A phenylalanine on a strand near the N-terminus offers an aromatic foothold on this target, a bacterial DUF2442 domain-containing protein. The binder is a 72-residue minibinder with a short strand and three helices. All structures and binding effects here come from computation, not from experiment.

Target sequence: MNFQVRTPWIKATIVTPLENYRLQIVLETGQEMILDLTDVIGRKESYWRLKNPRYFRQAQIDSLGGIFWPEGEDLAPDGLKRYLAKD

Starting binder: QPPPEYEQTLTEKDLIILGRRALKRLGGLSKKEIDDMARKGVEAVMENPGLINAFVAMNVKIIREHEEKVLQ

This is the structural model for those sequences.
């Protein structure tokens, strides 16, 4: 069963892991974002596996349009902007 | 003018995932409890589809509030 709903997010469609706990994200609109997860990985105990670069690079897009790792870590799709990298 | 909202098609499985993620963030629940509660929540939406927007808003709010606390 499928539901039509209005949500406060645009789905991410591509994730590319970068160096230094960064991710390149492409949204359905074609918009690109660079995320820096250093701070949240340091603050959130449940993200301990993400400190390992081999594990970090296993980031995937989930069906909600957010980011997901194999052991269940996730970034909600409506909150990705809070991690925008400073350059 | 209000911020844009985006029209989405979400499946029953997507709603279960959303619910599980909100419940996981509340804390204090076993994996089995999370799975059972998420499934029951989606069953309620299936029985009354008019609940879909409230269901999504509630779970998004739980997740957002947790993420804000993490970054404080």

The binder's strand pairs with the backbone of target Phe3, Val5 and Thr7, while its Leu15, Val45 and Ile52 gather around that phenylalanine. Its first helix meets target Leu64, Asp62 and Asp74, and its third ends near target Arg43, Lys44 and Arg82. Each binder mutant is made from and compared with the incumbent, the best design so far.

## Mutant 1: E67D

Q: What does E67D do by shortening an acid in the third helix?

A: The modelled interaction gets stronger, and this mutant becomes the incumbent. Glu67 forms a salt bridge with target Lys44 and a hydrogen bond with Tyr83, whereas Asp67 lies against target Arg82 and pairs with its charge. Binder Glu68 also gains a bridge to that arginine. The shorter acid seems better placed to engage it.

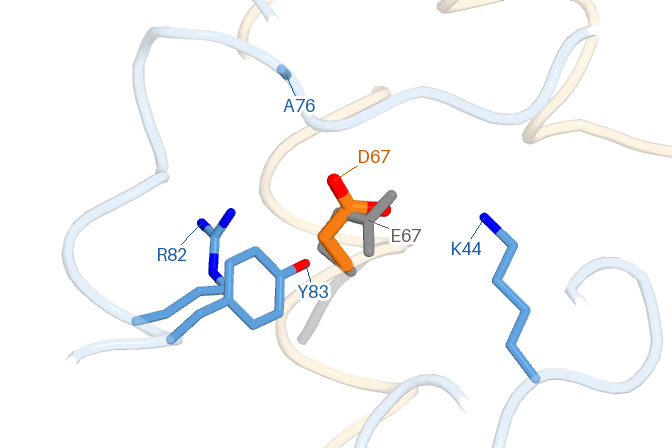
E67D with the old side chain in gray, the new one in orange, and target Lys44, Arg82 and Tyr83 in blue. Only one of the repeated predictions is pictured each time, with dashes for its possible hydrogen bonds; some don't hold up in repeat predictions, and the text doesn't count them.

## Mutant 2: R21N and L71R

Q: How do R21N in the first helix and L71R in the third fare together?

A: The calculation finds little difference, so the incumbent stays. Asn21 gives up salt bridges to target Asp62 and Asp74, though it still touches the latter. Arg71 keeps the leucine's contact with target Arg82 but loses Asp39, Val40 and Tyr83. New contacts elsewhere, such as binder Val60 against target Trp9, may compensate.

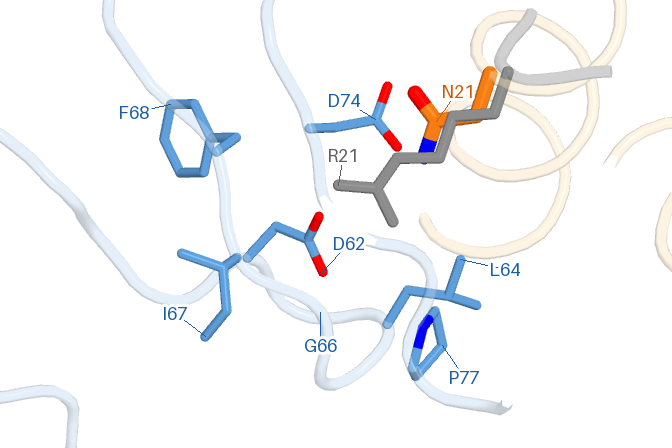
R21N beside target Asp62, Leu64 and Asp74.

## Mutant 3: I52A

Q: What follows when I52A trims a hydrophobic side chain in the third helix?

A: Predicted binding is about the same, and the incumbent holds. Ile52 touches target Phe3 and Val5, while alanine reaches only Phe3. Binder Pro49 and Met46 pick up contacts with target Phe3 and Met1, respectively, perhaps making up for the missing bulk.

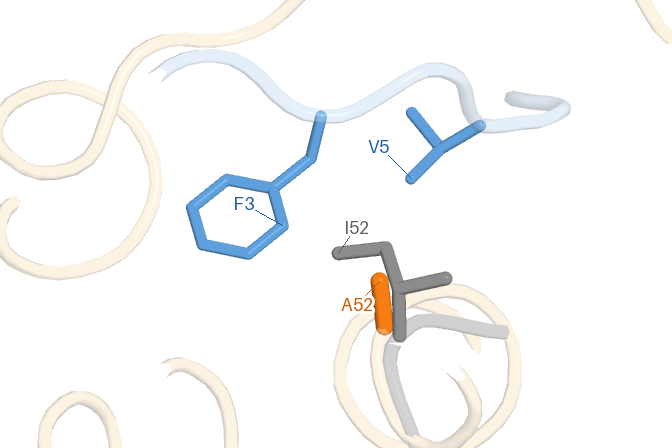
I52A next to target Phe3 and Val5.

## Mutant 4: Y6I

Q: How does the binder's strand respond to Y6I?

A: The modelled interaction is essentially unchanged, and Tyr6 stays. Isoleucine loses the ring's contacts with target Pro8 and Trp9 but keeps Ile10 and the backbone hydrogen bond to Thr7. Branched residues like isoleucine suit strands, which may help preserve the pairing.

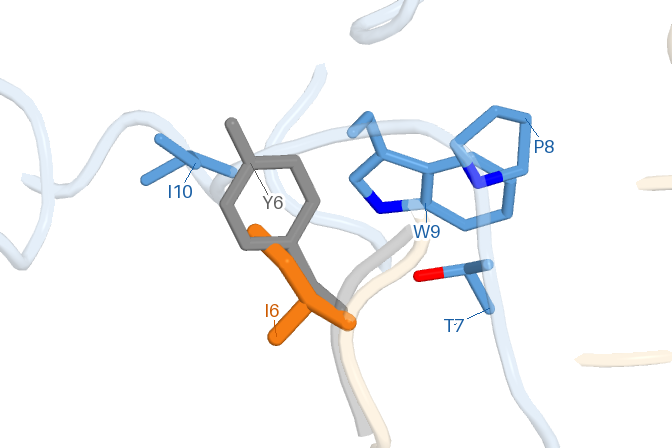
Y6I alongside target Thr7, Pro8, Trp9 and Ile10.

## Mutant 5: R21H and I52A

Q: What happens when R21H in the first helix accompanies I52A?

A: The pair is favored by the calculation, and both mutations join Asp67 in the new incumbent. His21 replaces the salt bridges to target Asp62 and Asp74 with hydrogen bonds and also rests against Ala76 and Pro77. Ala52 again lets go of target Val5. Since I52A alone makes little difference, the compact, polar histidine ring is the likelier contributor, although the two mutations may depend on each other.

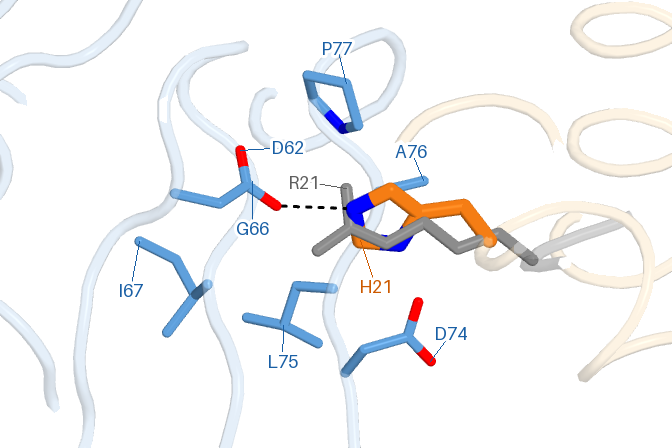
R21H among target Asp62, Asp74, Ala76 and Pro77.

## Mutant 6: D67Q

Q: What comes of D67Q, which exchanges an acid for an amide?

A: The modelled interaction gets much weaker, so Asp67 remains. Glutamine still touches target Arg82 and hydrogen-bonds to it, but cannot form the salt bridge. Some packing elsewhere also disappears, including binder Leu18 against target Trp9. A neutral hydrogen bond appears to be a poor substitute for the charge pair.

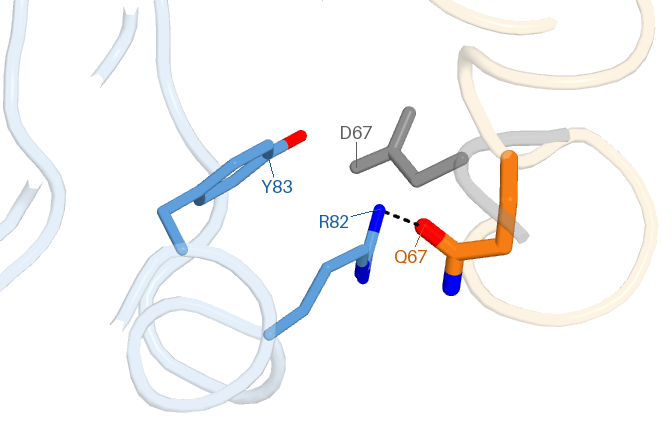
D67Q near target Arg82 and Tyr83.

## Mutant 7: E5L

Q: How does E5L play out in the loop before the binder's strand?

A: The calculation is indifferent, and the mutation is dropped. Glu5 forms a salt bridge with target Arg6, while leucine simply lies against Arg6 and Pro8. Either this bridge contributes little or the added packing offsets its loss.

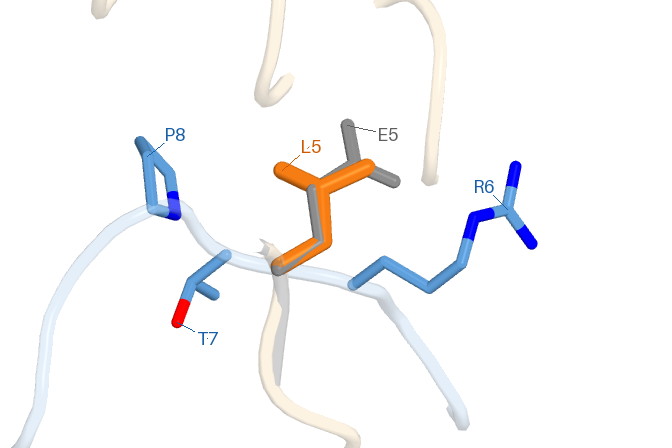
E5L beside target Arg6, Thr7 and Pro8.

## Mutant 8: D67Y

Q: What if D67Y places an aromatic ring in the third helix?

A: It is strongly disfavored by the calculation and set aside. Tyrosine keeps contact with target Arg82 but loses the salt bridge. As with glutamine, the likely lesson is that touching this arginine without complementing its charge is not enough.

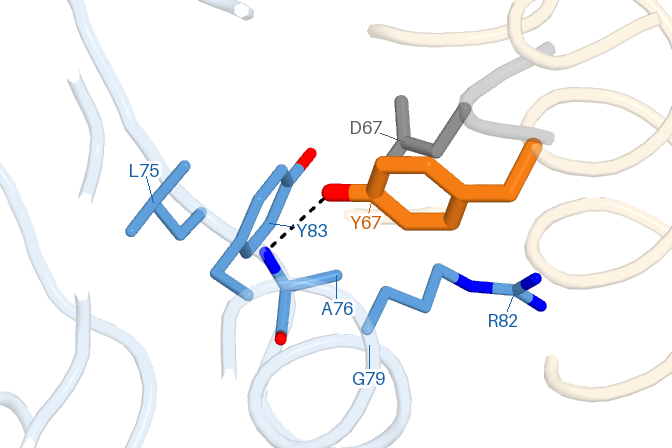
D67Y with target Ala76, Arg82 and Tyr83.

## Mutant 9: H66R

Q: One position earlier in that helix, what is the effect of H66R?

A: Predicted binding hardly moves, leaving the incumbent in place. His66 leans on target Lys44, whereas arginine finds no lasting partner on the target. The histidine's contact therefore looks dispensable.

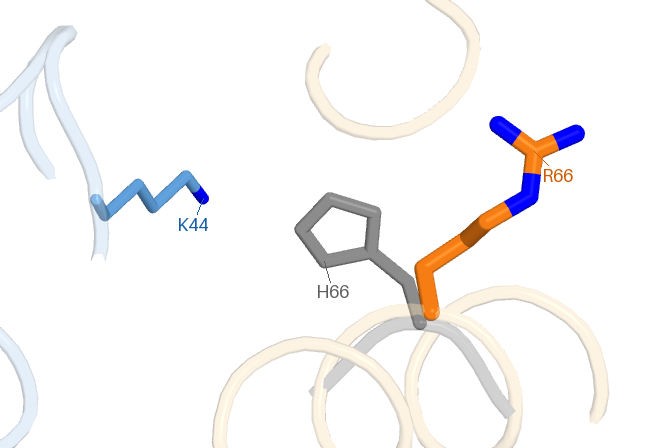
H66R and target Lys44.

## Mutant 10: K24M

Q: How does K24M, an uncharged chain of similar length, fare in the first helix?

A: The modelled interaction gets weaker, and Lys24 is retained. Lysine donates a hydrogen bond to the backbone of target Gly72. Methionine settles against Gly72 and Asp74 but has neither that donor nor a positive charge, either of which could matter beside this acidic surface.

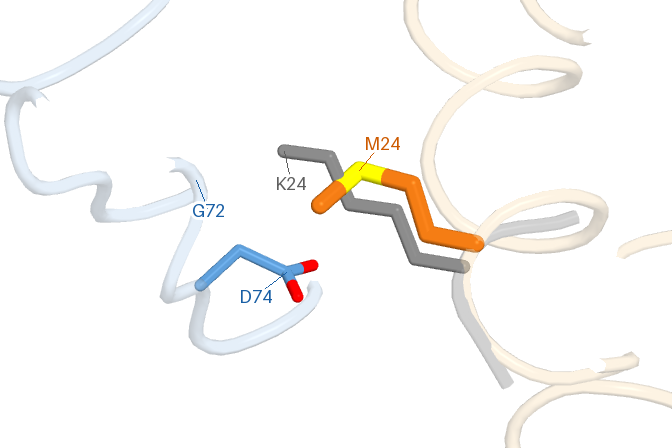
K24M next to target Gly72 and Asp74.

## Mutant 11: Q72E

Q: What does Q72E do at the binder's C-terminus?

A: It comes out level in the calculation and is not adopted. Both residues hydrogen-bond to target Arg43 through their own backbone, which probably explains why the side chain makes so little difference.

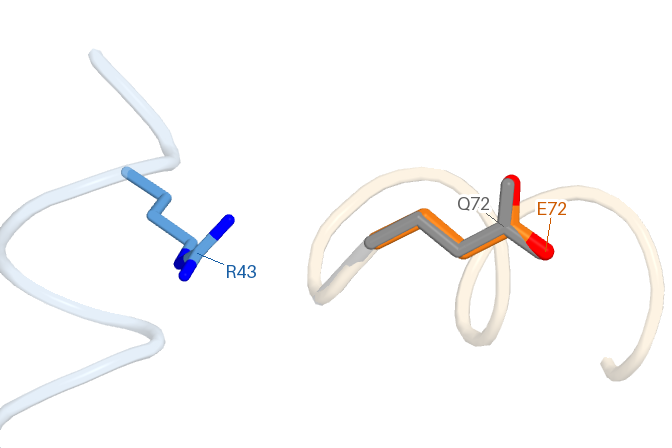
Q72E beside target Arg43.

## Mutant 12: E5L and H21R

Q: What results from combining E5L with H21R, a return to the starting arginine?

A: The modelled interaction stays about as strong, so the incumbent keeps Glu5 and His21. Leu5 again trades the bridge to target Arg6 for contact with Pro8. Arg21 recovers salt bridges to target Asp62 and Asp74 while leaving Ala76 and Pro77. This tempers the reading of mutant 5, because histidine does not beat arginine in every background.

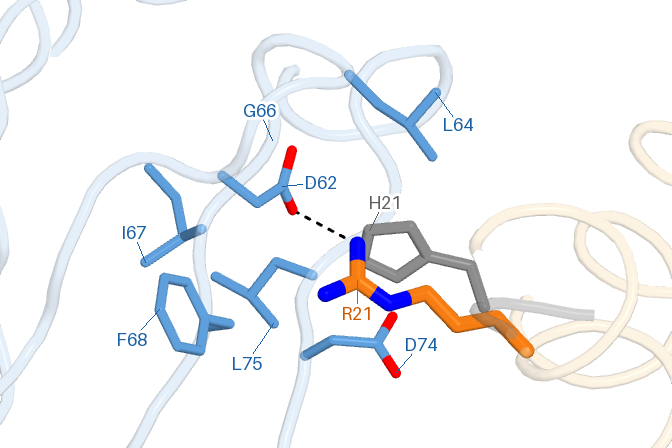
H21R among target Asp62, Leu64 and Asp74.

## Mutant 13: Q8V and A52V

Q: How do two valines do, from Q8V in the strand and A52V in the third helix?

A: Together they are neutral in the calculation, and neither is carried forward. Val8 keeps the backbone pairing with target Val5 but loses glutamine's contacts with Thr7, Trp9 and Lys11. Both new side chains touch target Val5, so hydrophobic packing may balance the lost hydrogen bonds.

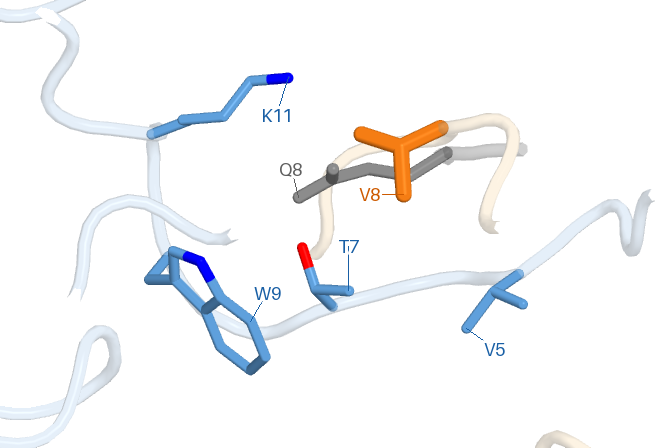
Q8V with target Val5, Thr7, Trp9 and Lys11.

## Mutant 14: K24S

Q: What about K24S, which puts a small polar residue in the first helix?

A: The calculation disfavors it, and the incumbent stands. Serine hydrogen-bonds to target Asp74 in place of the Gly72 backbone, suggesting that lysine's reach or charge matters. Binder Asp67 also loses its bridge to target Arg82, so the cost may not be purely local.

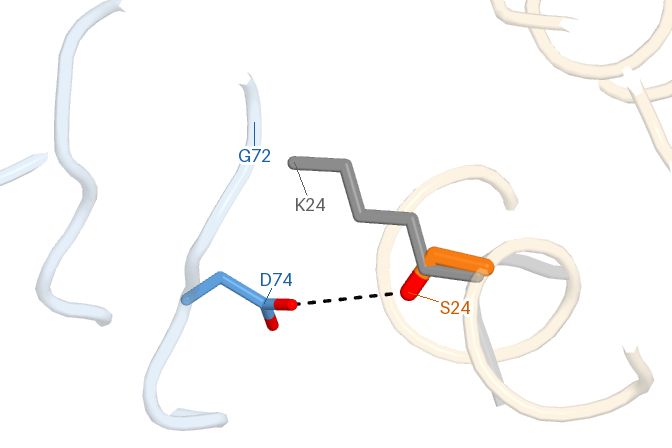
K24S near target Gly72 and Asp74.

## Mutant 15: A52K

Q: What happens when A52K brings a long, charged side chain up to the target's strand?

A: There is no clear change in predicted binding, and Ala52 stays. Lysine keeps contact with target Phe3, extends along Gln4 and Val5, and hydrogen-bonds to the Gln4 backbone. Binder Pro49 and Asn53 lose their packing on that strand, possibly cancelling the gain.

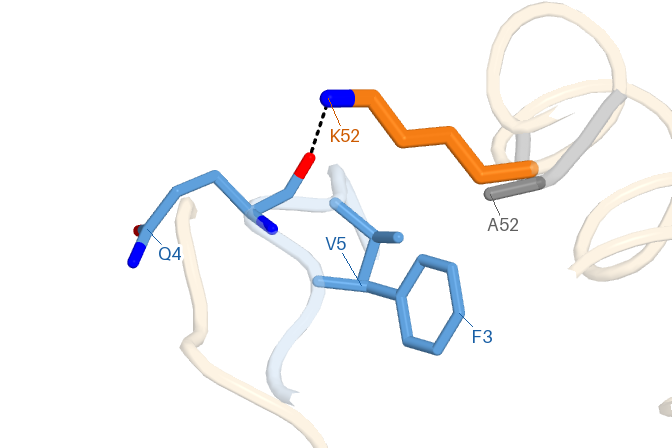
A52K alongside target Phe3, Gln4 and Val5.

## Mutant 16: K24Y and V70D

Q: Where do K24Y in the first helix and V70D in the third leave the design?

A: The modelled interaction gets far weaker, and both are discarded. Tyr24 touches target Gly72 without lysine's hydrogen bond. Val70 only grazes the target, while Asp70 gains a salt bridge to target Lys44 and bonds to Arg43 through its own backbone. Earlier mutants make the loss of Lys24 a suspect, but the share due to V70D cannot be separated.

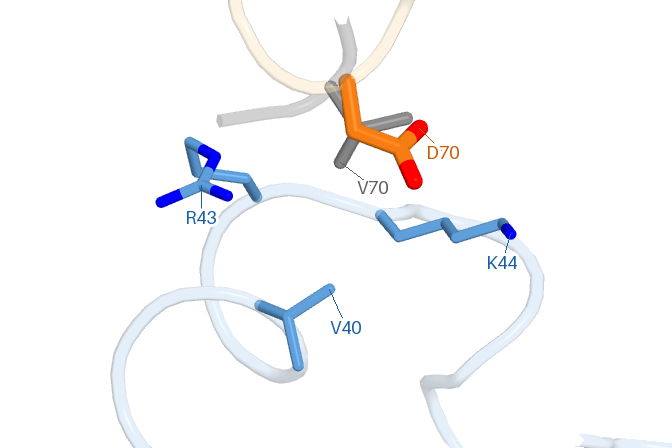
V70D near target Val40, Arg43 and Lys44.

## Mutant 17: Y6L and L71D

Q: What is the joint effect of Y6L in the strand and L71D in the third helix?

A: This pair is disfavored by the calculation, so the incumbent continues. Leu6 holds on to target Thr7 and Ile10 but loses Pro8 and Trp9. Asp71 exchanges packing on target Val40, Arg82 and Tyr83 for a bridge to Arg82, while binder Asp67 loses its own. The two acids may compete for one arginine, though neither mutation is tested alone.

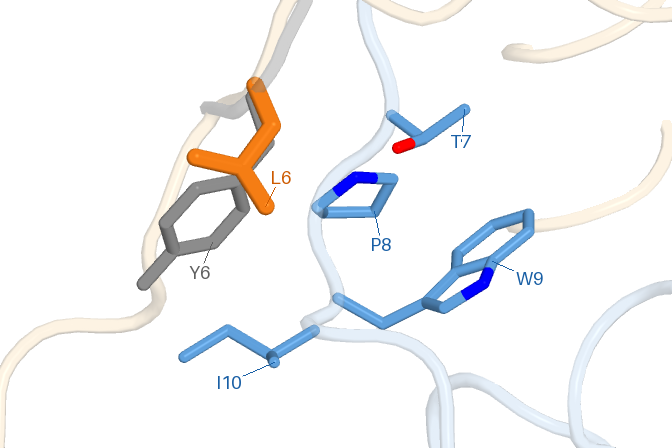
Y6L beside target Thr7, Pro8, Trp9 and Ile10.

## Mutant 18: T9N

Q: How does T9N, one polar residue for another, affect the strand?

A: Modelled binding is much as before, and Thr9 is kept. Asparagine still touches target Asn2 but loses the packing and hydrogen bond with Gln4, which suggests that those contacts are secondary.

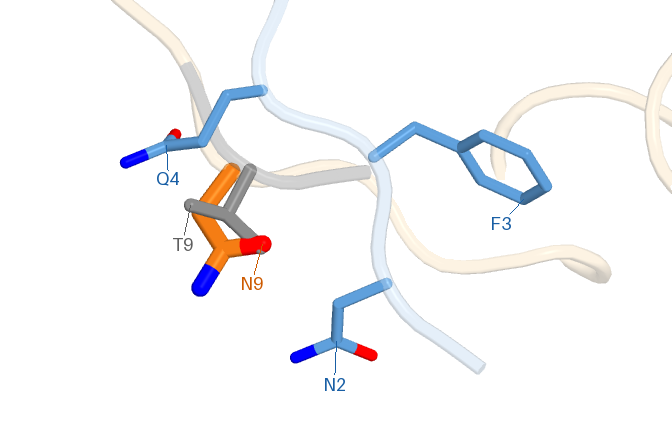
T9N with target Asn2, Phe3 and Gln4.

## Mutant 19: N53Y

Q: What does the extra bulk of N53Y do in the third helix?

A: The calculation shows no real preference, and the incumbent is unchanged. Asn53 touches target Val5 and hydrogen-bonds to the Arg6 backbone. Tyrosine instead rests against Arg6, apparently an even trade.

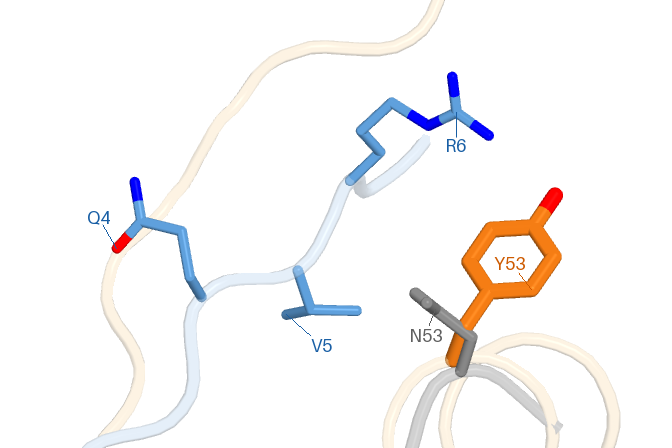
N53Y next to target Gln4, Val5 and Arg6.

## What the predictions favor

The best design overall is mutant 5, which carries R21H, I52A and E67D. Its modelled interaction is far stronger than that of the start, and its interface is predicted with confidence.

Final binder: QPPPEYEQTLTEKDLIILGRHALKRLGGLSKKEIDDMARKGVEAVMENPGLANAFVAMNVKIIREHDEKVLQ

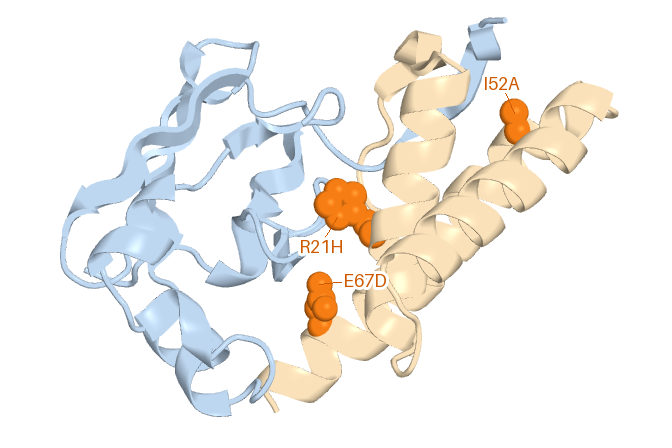
The final complex, with the target in pale blue, the binder in pale orange, and the side chains changed by R21H, I52A and E67D as orange spheres.

The predicted interface rests on backbone pairing between binder positions 6, 8 and 10 and the target's N-terminal strand, with hydrophobic side chains covering target Phe3, Val5 and Leu64. No mutant breaks that pairing, so its importance is inferred from the structure. The substitutions tried at binder positions 5, 8, 9, 52, 53, 66 and 72 are tolerated.

The clearest preferences concern charged residues. At binder position 67, the predictions favor a short acid facing target Arg82: aspartate does better than glutamate, and far better than glutamine or tyrosine. At position 24 they favor lysine, a long, positive donor that reaches the backbone of target Gly72. Position 21 is well served by a side chain that engages target Asp62 and Asp74, with histidine holding an uncertain edge over arginine.

The calculations argue against neutralizing Asp67 or replacing Lys24. They also suggest caution with extra acids at binder positions 70 and 71, each seen only in a disfavored pair, where a new salt bridge does not make up for what the mutant gives away.